# Shaping a minibinder against A-type ATP synthase subunit E

How can a small protein grip a helical surface where oily and charged side chains lie side by side? Covering the oily ones takes a close match in shape, while the charged ones need either water or a suitable partner. Here that surface belongs to A-type ATP synthase subunit E from Thermoplasmata, and the binder is a 66-residue minibinder.

Target sequence: MSLDKLVAQIEEDANREIDRIIGEAKAEVEKKIKEAEKEAKKEGSLLLQRAEREFENLRRSELSRVQHEVRMDVLKKKEEIINECFSKAMERFRKLSGKEYVGFVKPLVEKSIKEVGKNCVILPSREEDKRLAKELGLSVSDEMVKATGGVVVKSKDGRVTIDNTFEGMLKRMESEIRERVGGLLFMEM

Starting binder sequence: MSRRRSSDDDNAREILVLEALLVLLQFFEEGFQEDDDDDDSDTEFVAAFRSLMRDVEEELRERRRR

Structure prediction before any mutation:
């Protein structure tokens, strides 16, 4: 009986110590798991926050790129319209003949004579130009210019050349016409 | 979403081109009138130019009616 009570007490004390050790080990494991979960959540939140910033920067950059492309497309459309305008002008000038054609070209030649003198050479683009030059008492070059119409006027010393071709006139006015047309008809695009 | 009407877009673009052409012709006419009016050739130039402008105005009117 006395020995049996002593053994039972030793076993009870041992079991309490075992339960204490296991309880402390379980608490320590739970603490480490909770700390790991907290760190993982924080690390994931920072990664997500970084990804969100990078995505917003990409979105802003992409919007800026698209806005620039739209502006470039508008400028390209304006240029196409202006180029078609010049092409239509040239087509109508090409159809000029006879009296109407001479009506366009004669004043240009006369203005050039006032600048370079009657001692000049006419480079014709058409047969009508040769006839006009002869009527005005001007020398005519054997060299013809490749143009829709009009003439080139050269001074006798070769130092001054006035391009009175339809192409030359439109080219000289190109920048001013682009400014006026763009400013008046297309600026709200 | 409505379908794009290619012929309507082409017509609107052509109207813009014709309006630009009219500005071009007016600019040419103004430049010649201011330089010299001593010569009968200037009268023929202006008449020819105004004939071209009338043709453009008529085409513009026709396209605006569609």
């Amino acid at each position: 009986m006395s020995l049996d009570k002593l053994v039972a007490q030793i076993e009870e004390d041992a079991n309490r110590e075992i339960d204490r050790i296991i309880g402390e080990a379980k608490a320590e494991v739970e603490k480490k798991i909770k700390e790991a979960e907290k760190e993982a959540k924080k690390e994931g939140s920072l990664l997500l926050q970084r990804a969100e910033r990078e995505f917003e920067n990409l979105r802003r950059s992409e919007l800026s790129r698209v806005q620039h492309e739209v502006r470039m497309d508008v400028l390209k459309k304006k240029e196409e319209i202006i180029n078609e305008c010049f092409s239509k002008a040239m087509e109508r000038f090409r159809k000029l003949s006879g009296k109407e054609y001479v009506g366009f070209v004669k004043p240009l030649v006369e203005k050039s004579i006032k600048e370079v003198g009657k001692n000049c050479v006419i480079l014709p683009s058409r047969e009508e130009d040769k006839r006009l030059a002869k009527e005005l008492g001007l020398s005519v070059s054997d060299e013809m210019v490749k143009a829709t119409g009009g003439v080139v006027v050269k001074s006798k010393d070769g130092r001054v050349t006035i391009d009175n071709t339809f192409e030359g006139m439109l080219k000289r006015m190109e920048s001013e016409i682009r400014e006026r047309v763009g400013g008046l008809l297309f600026m709200e695009m | 979403m409505s379908r794009r009407r290619s012929s309507d877009d082409d017509n609107a673009r052509e109207i813009l081109v014709l309006e630009a052409l009219l500005v071009l012709l007016q600019f040419f006419e103004e430049g010649f009138q201011e330089d010299d009016d001593d010569d009968d050739s200037d009268t023929e130039f202006v008449a020819a130019f105004r004939s071209l402008m009338r043709d453009v105005e008529e085409e513009l009117r026709e396209r605006r009616r569609r």

Every structure and binding outcome here comes from computation, and none from experiment. Each step makes one or more substitutions in the template, the best design so far, and compares the variant with it.

## Step 1: Positions 28, 35 and 52

Introducing the binder substitutions phenylalanine 28 to arginine, aspartate 35 to glutamate and leucine 52 to tyrosine is predicted to lower binding sharply. The variant has no reliable pose, and the template stays.

In the template, Phe28 on the first helix sits against the target's Phe93, Met169, Leu170 and Met173. Asp35, in the loop, pairs with target Lys111, and Leu52 on the second helix meets target Phe93 and Phe104. Burying arginine among oily groups is a plausible cause, though the three effects cannot be separated.

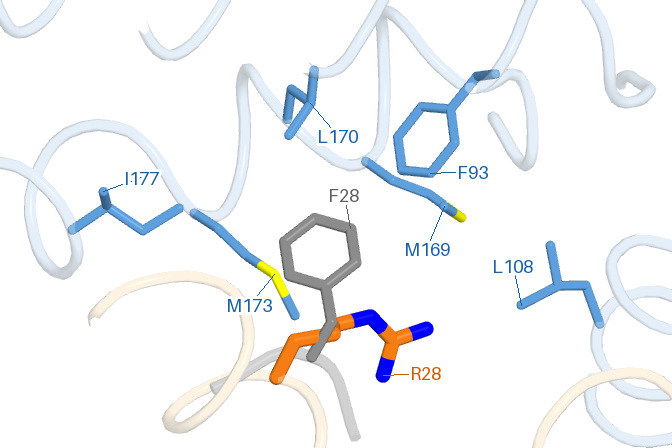
Phenylalanine 28 to arginine, overlaid on the template's pose near target Phe93, Met169, Leu170 and Met173, with the old side chain gray, the new one orange and target residues blue. Dashes in these pictures mark polar contacts in a single prediction; the description keeps to bonds found in a majority of the models.

## Step 2: Positions 20, 24 and 35

Changing alanine 20 to arginine, leucine 24 to alanine and aspartate 35 to threonine seems to hurt predicted binding badly. No dependable pose emerges, so all three are dropped.

The template's Ala20 fits against target Cys85 and Val181, while Leu24 reaches target Cys85, Phe86, Ala89, Leu170 and Ile177. Arginine could crowd the first site, and alanine could leave a cavity in the second. Threonine also lacks the charge that pairs with target Lys111.

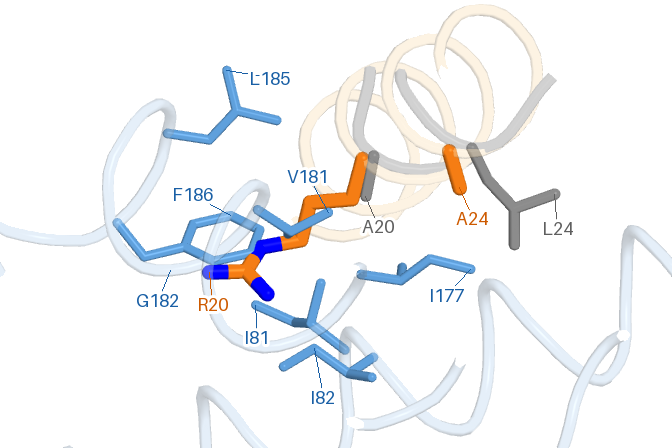
Leucine 24 to alanine and alanine 20 to arginine, overlaid on the template's pose near target Ile81, Ile177, Val181 and Leu185.

## Step 3: Position 27

The short version for phenylalanine 27 to isoleucine: likely better binding. This variant becomes the template.

Both side chains touch the target's Glu176 and Arg180, but isoleucine trades a contact with Met173 for one with Ile177. A compact, branched group may settle better against this helix. The predicted gain comes even though binder Glu30 approaches the like-charged target Glu176 and binder Leu52 leaves target Phe104.

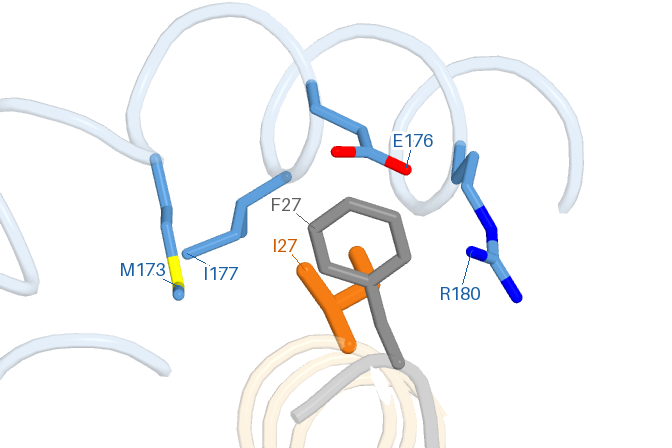
Phenylalanine 27 to isoleucine beside target Met173, Glu176, Ile177 and Arg180.

## Step 4: Positions 32, 48 and 49

When phenylalanine 32 to arginine, alanine 48 to histidine and phenylalanine 49 to valine are applied, modelled binding should weaken. The template is unchanged.

Phe32 rests on target Leu108 and Met169, whereas Arg32 loses both and puts a positive charge near target Lys111. On the second helix, His48 shifts from target Glu100 to Gly103 while retaining Phe104, which Val49 also still touches. Lost packing and repulsion at position 32 may contribute, but no substitution is isolated here.

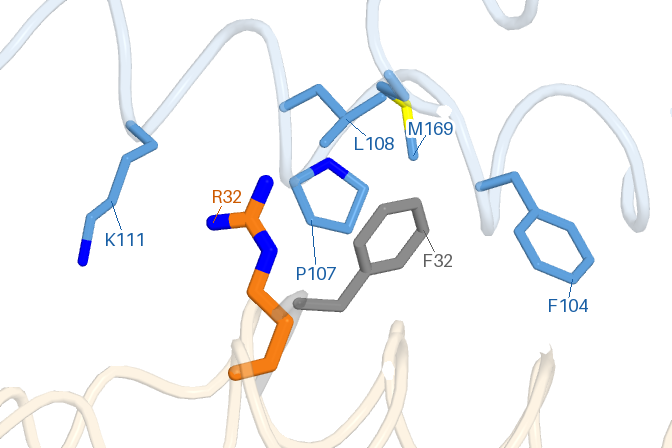
Phenylalanine 32 to arginine near target Leu108, Lys111 and Met169.

## Step 5: Position 44

The expected outcome of glutamate 44 to valine is no real change in binding, and the substitution is not kept.

Glu44, on the second helix, only grazes target Lys99, and valine only grazes target Gly103. Binder Leu52 regains target Phe104 without evident benefit. Position 44 appears too peripheral for this exchange of charged for nonpolar to matter.

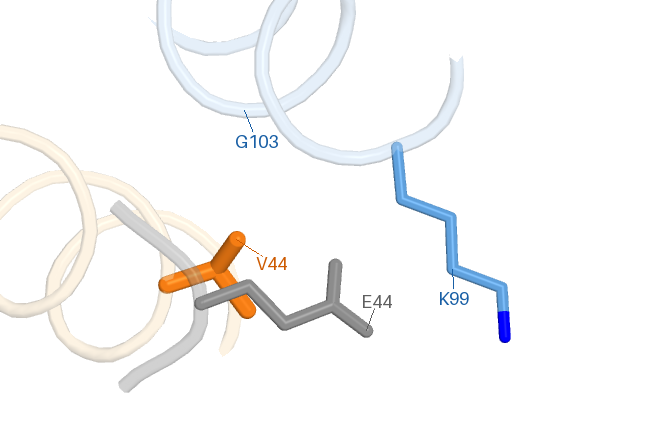
Glutamate 44 to valine near target Lys99 and Gly103.

## Step 6: Positions 19, 24 and 27

Introducing glutamate 19 to proline, leucine 24 to serine and isoleucine 27 to leucine is predicted to lower binding greatly. The complex cannot be placed with confidence, and the template stands.

Replacing Glu19 removes a like charge near target Glu188, but proline tends to break helices. Serine puts a small polar group into the broad oily site that Leu24 fills. Either could overwhelm any effect of the milder change at position 27, beside target Ile177.

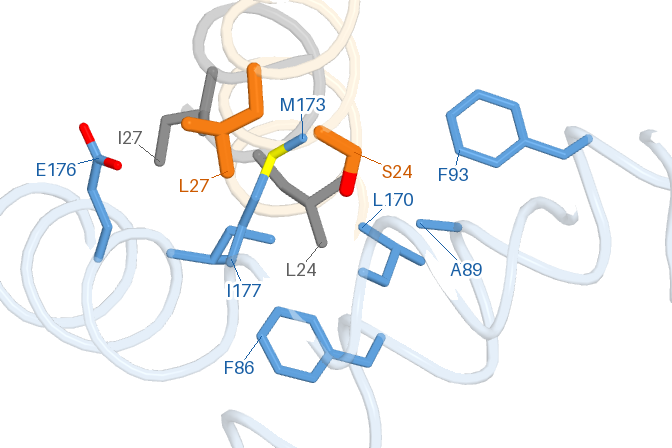
Isoleucine 27 to leucine and leucine 24 to serine, with target Phe86, Ala89, Leu170, Met173 and Ile177.

## Step 7: Positions 24, 27 and 28

Changing leucine 24 to arginine, isoleucine 27 to valine and phenylalanine 28 to methionine seems to do severe harm to predicted binding. Again there is no trustworthy pose, and nothing carries forward.

In the template, these neighbors cover the target's Phe86, Phe93, Leu170 and Ile177. Valine shortens one side chain, methionine removes a ring, and arginine brings charge into the middle. Every variant lacking Leu24 has fared badly, which suggests that it matters, although it is never changed alone.

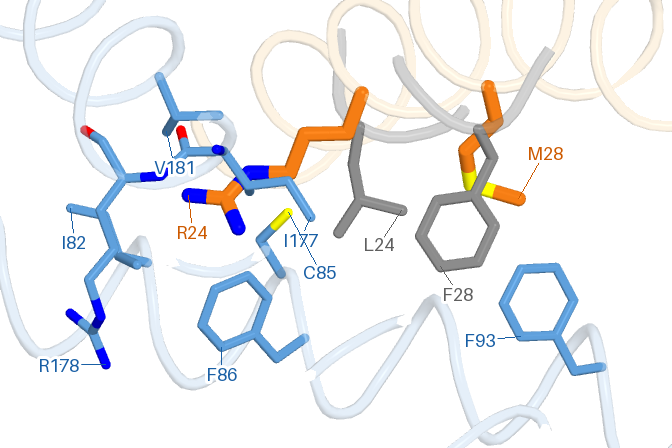
Leucine 24 to arginine and phenylalanine 28 to methionine, overlaid on the template's pose near target Cys85, Phe86, Phe93 and Ile177.

## Step 8: Positions 19, 27 and 51

The short version for glutamate 19 to arginine, isoleucine 27 to phenylalanine and serine 51 to arginine: likely no change in binding. The template keeps Ile27.

Arg19 turns a repulsion with target Glu188 into a salt bridge and touches target Leu184. Arg51 bridges to target Glu100, which serine only brushes, and Phe27 adds target Met173. The new bridges may offset the return to phenylalanine, less favored in step 3, or they may simply be worth little when exposed to water.

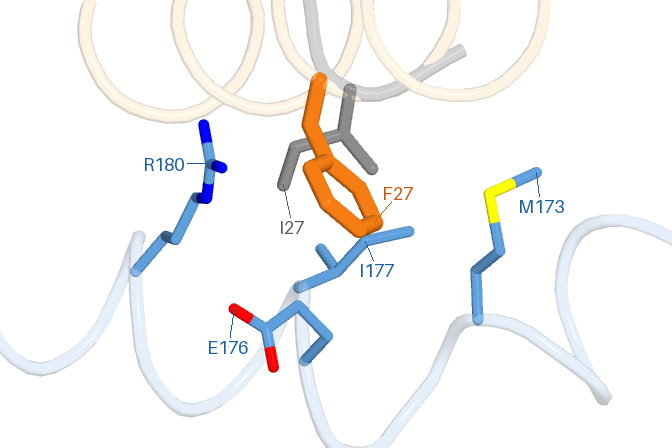
Isoleucine 27 to phenylalanine beside target Met173, Glu176, Ile177 and Arg180.

## Step 9: Positions 32, 34 and 49

When phenylalanine 32 to methionine, glutamate 34 to arginine and phenylalanine 49 to valine are applied, modelled binding should strengthen. All three enter the template.

Met32 lies against target Pro107, in place of the ring's contacts with Leu108 and Met169, and Val49 keeps target Phe104. Neither glutamate nor arginine at position 34 holds a steady contact here, though a positive charge might suit the nearby target Glu176. The contacts do not reveal which substitution helps.

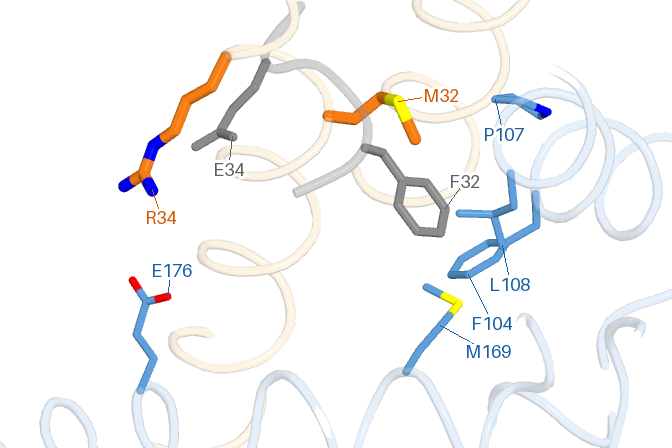
Phenylalanine 32 to methionine and glutamate 34 to arginine near target Pro107, Leu108, Met169 and Glu176.

## Step 10: Position 48

The expected outcome of alanine 48 to histidine is a loss of binding, so alanine stays.

Ala48 touches target Phe104, and histidine adds Glu100 and Gly103. Elsewhere, binder Ile27 gains target Met173, but binder Met32 loses target Pro107 and binder Leu52 loses target Leu96. The larger ring may nudge the binder out of position, and could have played a part in step 4 too.

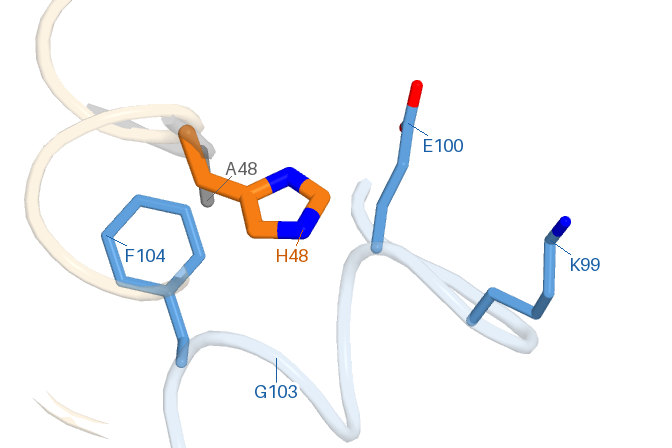
Alanine 48 to histidine beside target Glu100, Gly103 and Phe104.

## Step 11: Position 28

Introducing phenylalanine 28 to tryptophan is predicted to lower binding steeply. The template retains phenylalanine.

Tryptophan keeps the target's Phe93, Phe104, Met169 and Met173, but exchanges Leu170 for Phe166. Farther along the helix, binder Leu16 loses target Ile81. The larger ring probably cannot seat itself as phenylalanine does. Together with the arginine and methionine variants, this suggests a pocket selective for shape as well as oiliness.

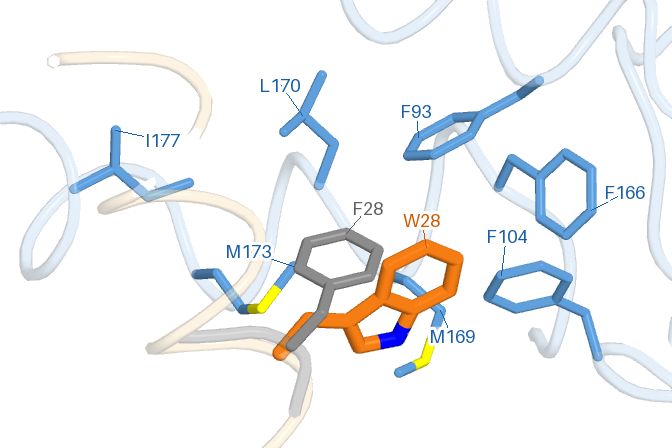
Phenylalanine 28 to tryptophan among target Phe93, Phe104, Phe166, Met169, Leu170 and Met173.

## Step 12: Positions 20, 56 and 59

Changing alanine 20 to methionine, valine 56 to glutamine and glutamate 59 to glutamine seems to hurt predicted binding heavily. No convincing pose is found, and the variant is set aside.

Methionine needs much more room than Ala20 occupies against target Cys85 and Val181. On the second helix, the template's Val56 leans on target Arg92 while Glu59 pairs with its charge. The glutamines make one position polar and the other neutral, so both helices may suffer.

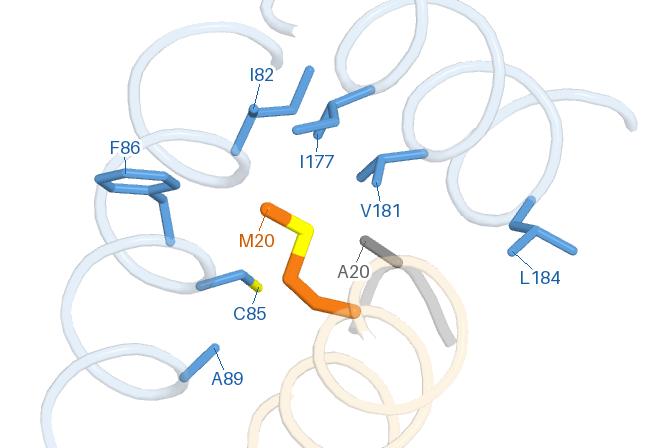
Alanine 20 to methionine, with target Cys85, Ile177, Val181 and Leu184.

## Step 13: Positions 17, 23 and 41

The short version for valine 17 to alanine, valine 23 to alanine and serine 41 to aspartate: likely much worse binding. None is kept.

Position 17 loses target Glu84 and retains only Lys88. Val23 lies on target Arg180 and Val181, whereas alanine merely skims Arg180 and Leu184. Ser41 touches target Pro107 and hydrogen-bonds to Glu110, but aspartate confronts that glutamate with a like charge. Thinner packing and repulsion plausibly add up.

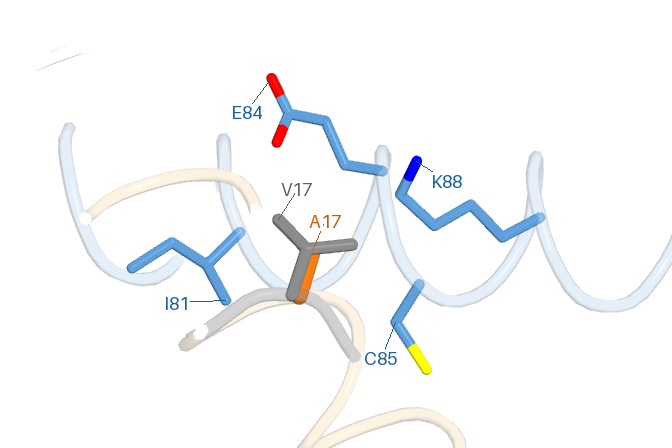
Valine 17 to alanine near target Ile81, Glu84, Cys85 and Lys88.

## Step 14: Positions 12, 29 and 42

When alanine 12 to arginine, glutamate 29 to isoleucine and aspartate 42 to threonine are applied, modelled binding should strengthen. This variant becomes the template.

Arg12 comes just within reach of target Glu188, position 29 has no steady contact either way, and Thr42 loses aspartate's faint touch on target Pro107. Binder Ile27 gains target Met173, while binder Leu52 loses target Leu96. These contacts explain little. Making the acidic binder less negative may help, but that is an inference.

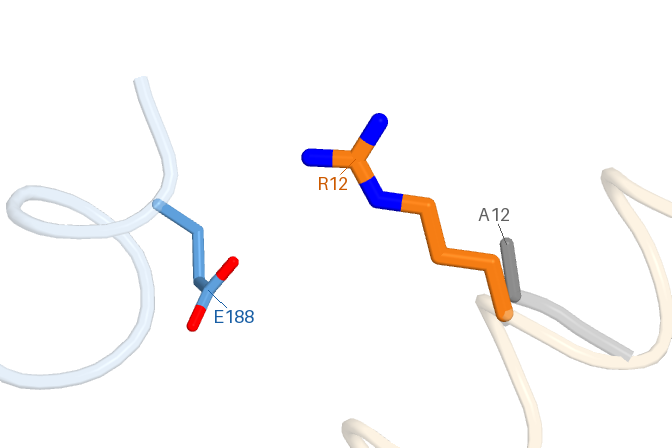
Alanine 12 to arginine near target Glu188.

## Step 15: Positions 13, 21 and 59

The expected outcome of arginine 13 to tyrosine, leucine 21 to isoleucine and glutamate 59 to glycine is a large loss of binding. The template is retained.

Two salt bridges disappear, those from binder Arg13 to target Glu84 and from binder Glu59 to target Arg92. Ile21 keeps leucine's partners, target Ala89 and Arg92. The lost bridges are the most visible suspects, although glycine and branched isoleucine also suit helices less well than the residues they replace.

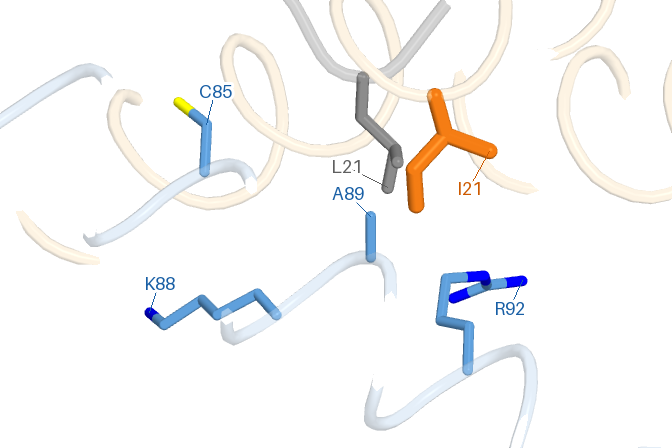
Leucine 21 to isoleucine beside target Cys85, Lys88, Ala89 and Arg92.

## Step 16: Position 41

Introducing serine 41 to alanine is predicted to leave binding essentially intact, and the template keeps serine.

Alanine preserves the contact with target Pro107 but gives up the hydrogen bond to Glu110, while binder Leu52 picks up target Phe104. That bond appears dispensable, so any harm from aspartate in step 13 more likely reflects its charge.

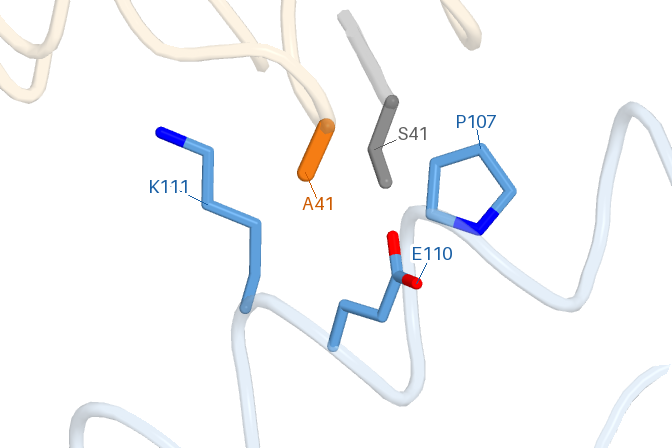
Serine 41 to alanine near target Pro107, Glu110 and Lys111.

## Step 17: Position 20

The alanine 20 to glutamine change seems to hurt predicted binding, and it is not adopted.

Glutamine keeps target Val181 but trades Cys85 for Leu185, and binder Leu16 loses target Glu188. A longer polar chain apparently cannot use the small space that alanine fills. This lone substitution supports crowding as a factor in the arginine and methionine variants too.

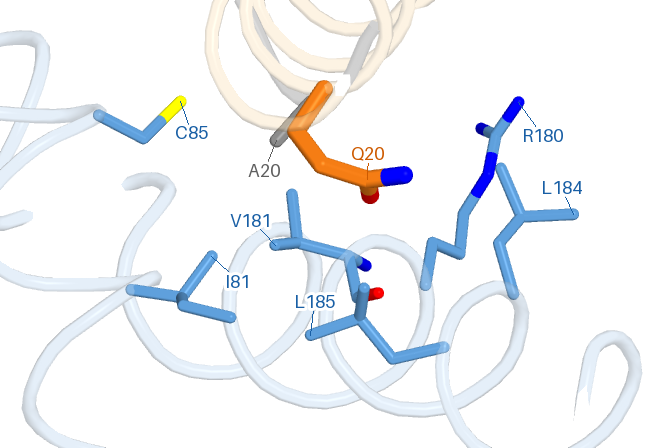
Alanine 20 to glutamine near target Cys85, Val181 and Leu185.

## The resulting design

The best design comes from step 14 and carries Arg12, Ile27, Ile29, Met32, Arg34, Thr42 and Val49. It is predicted to bind far better than the start, with a confidently modelled interface.

Final binder sequence: MSRRRSSDDDNRREILVLEALLVLLQIFIEGMQRDDDDDDSTTEFVAAVRSLMRDVEEELRERRRR

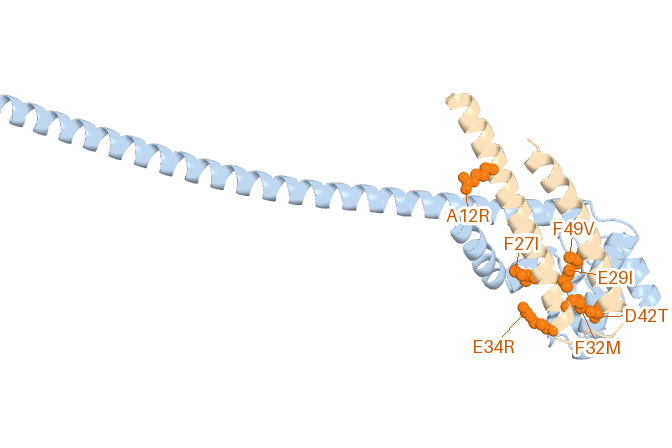
The final complex, with the target pale blue, the binder pale orange and side chains that differ from the start as orange spheres.

## What this target wants

The predictions favor a closely fitted nonpolar stripe along the binder's first helix. That means small alanine at position 20 against target Cys85 and Val181, leucine at 24 against Phe86 and Leu170, isoleucine at 27 against Ile177, and phenylalanine at 28 against Phe93 and Met169. Val17, Val23 and Met32 extend the stripe, with support only from combined substitutions. On the second helix, Phe45, a small Ala48 and Val49 cover target Phe104.

Around this core, the favored design pairs binder Arg13 with target Glu84, Glu14 with Lys88, Asp35 with Lys111 and Glu59 with Arg92. In the final model, binder Arg34 also bridges to target Glu176. None of these pairs is tested alone. Positions 41 and 44 tolerate the small nonpolar replacements tried.

The predictions argue against extra bulk at positions 20, 28 and 48. Less directly, they disfavor charge or cavities in the core, proline within the first helix, and new like charges beside target Glu110 or Lys111. Across these steps, fit appears to matter more than additional contacts.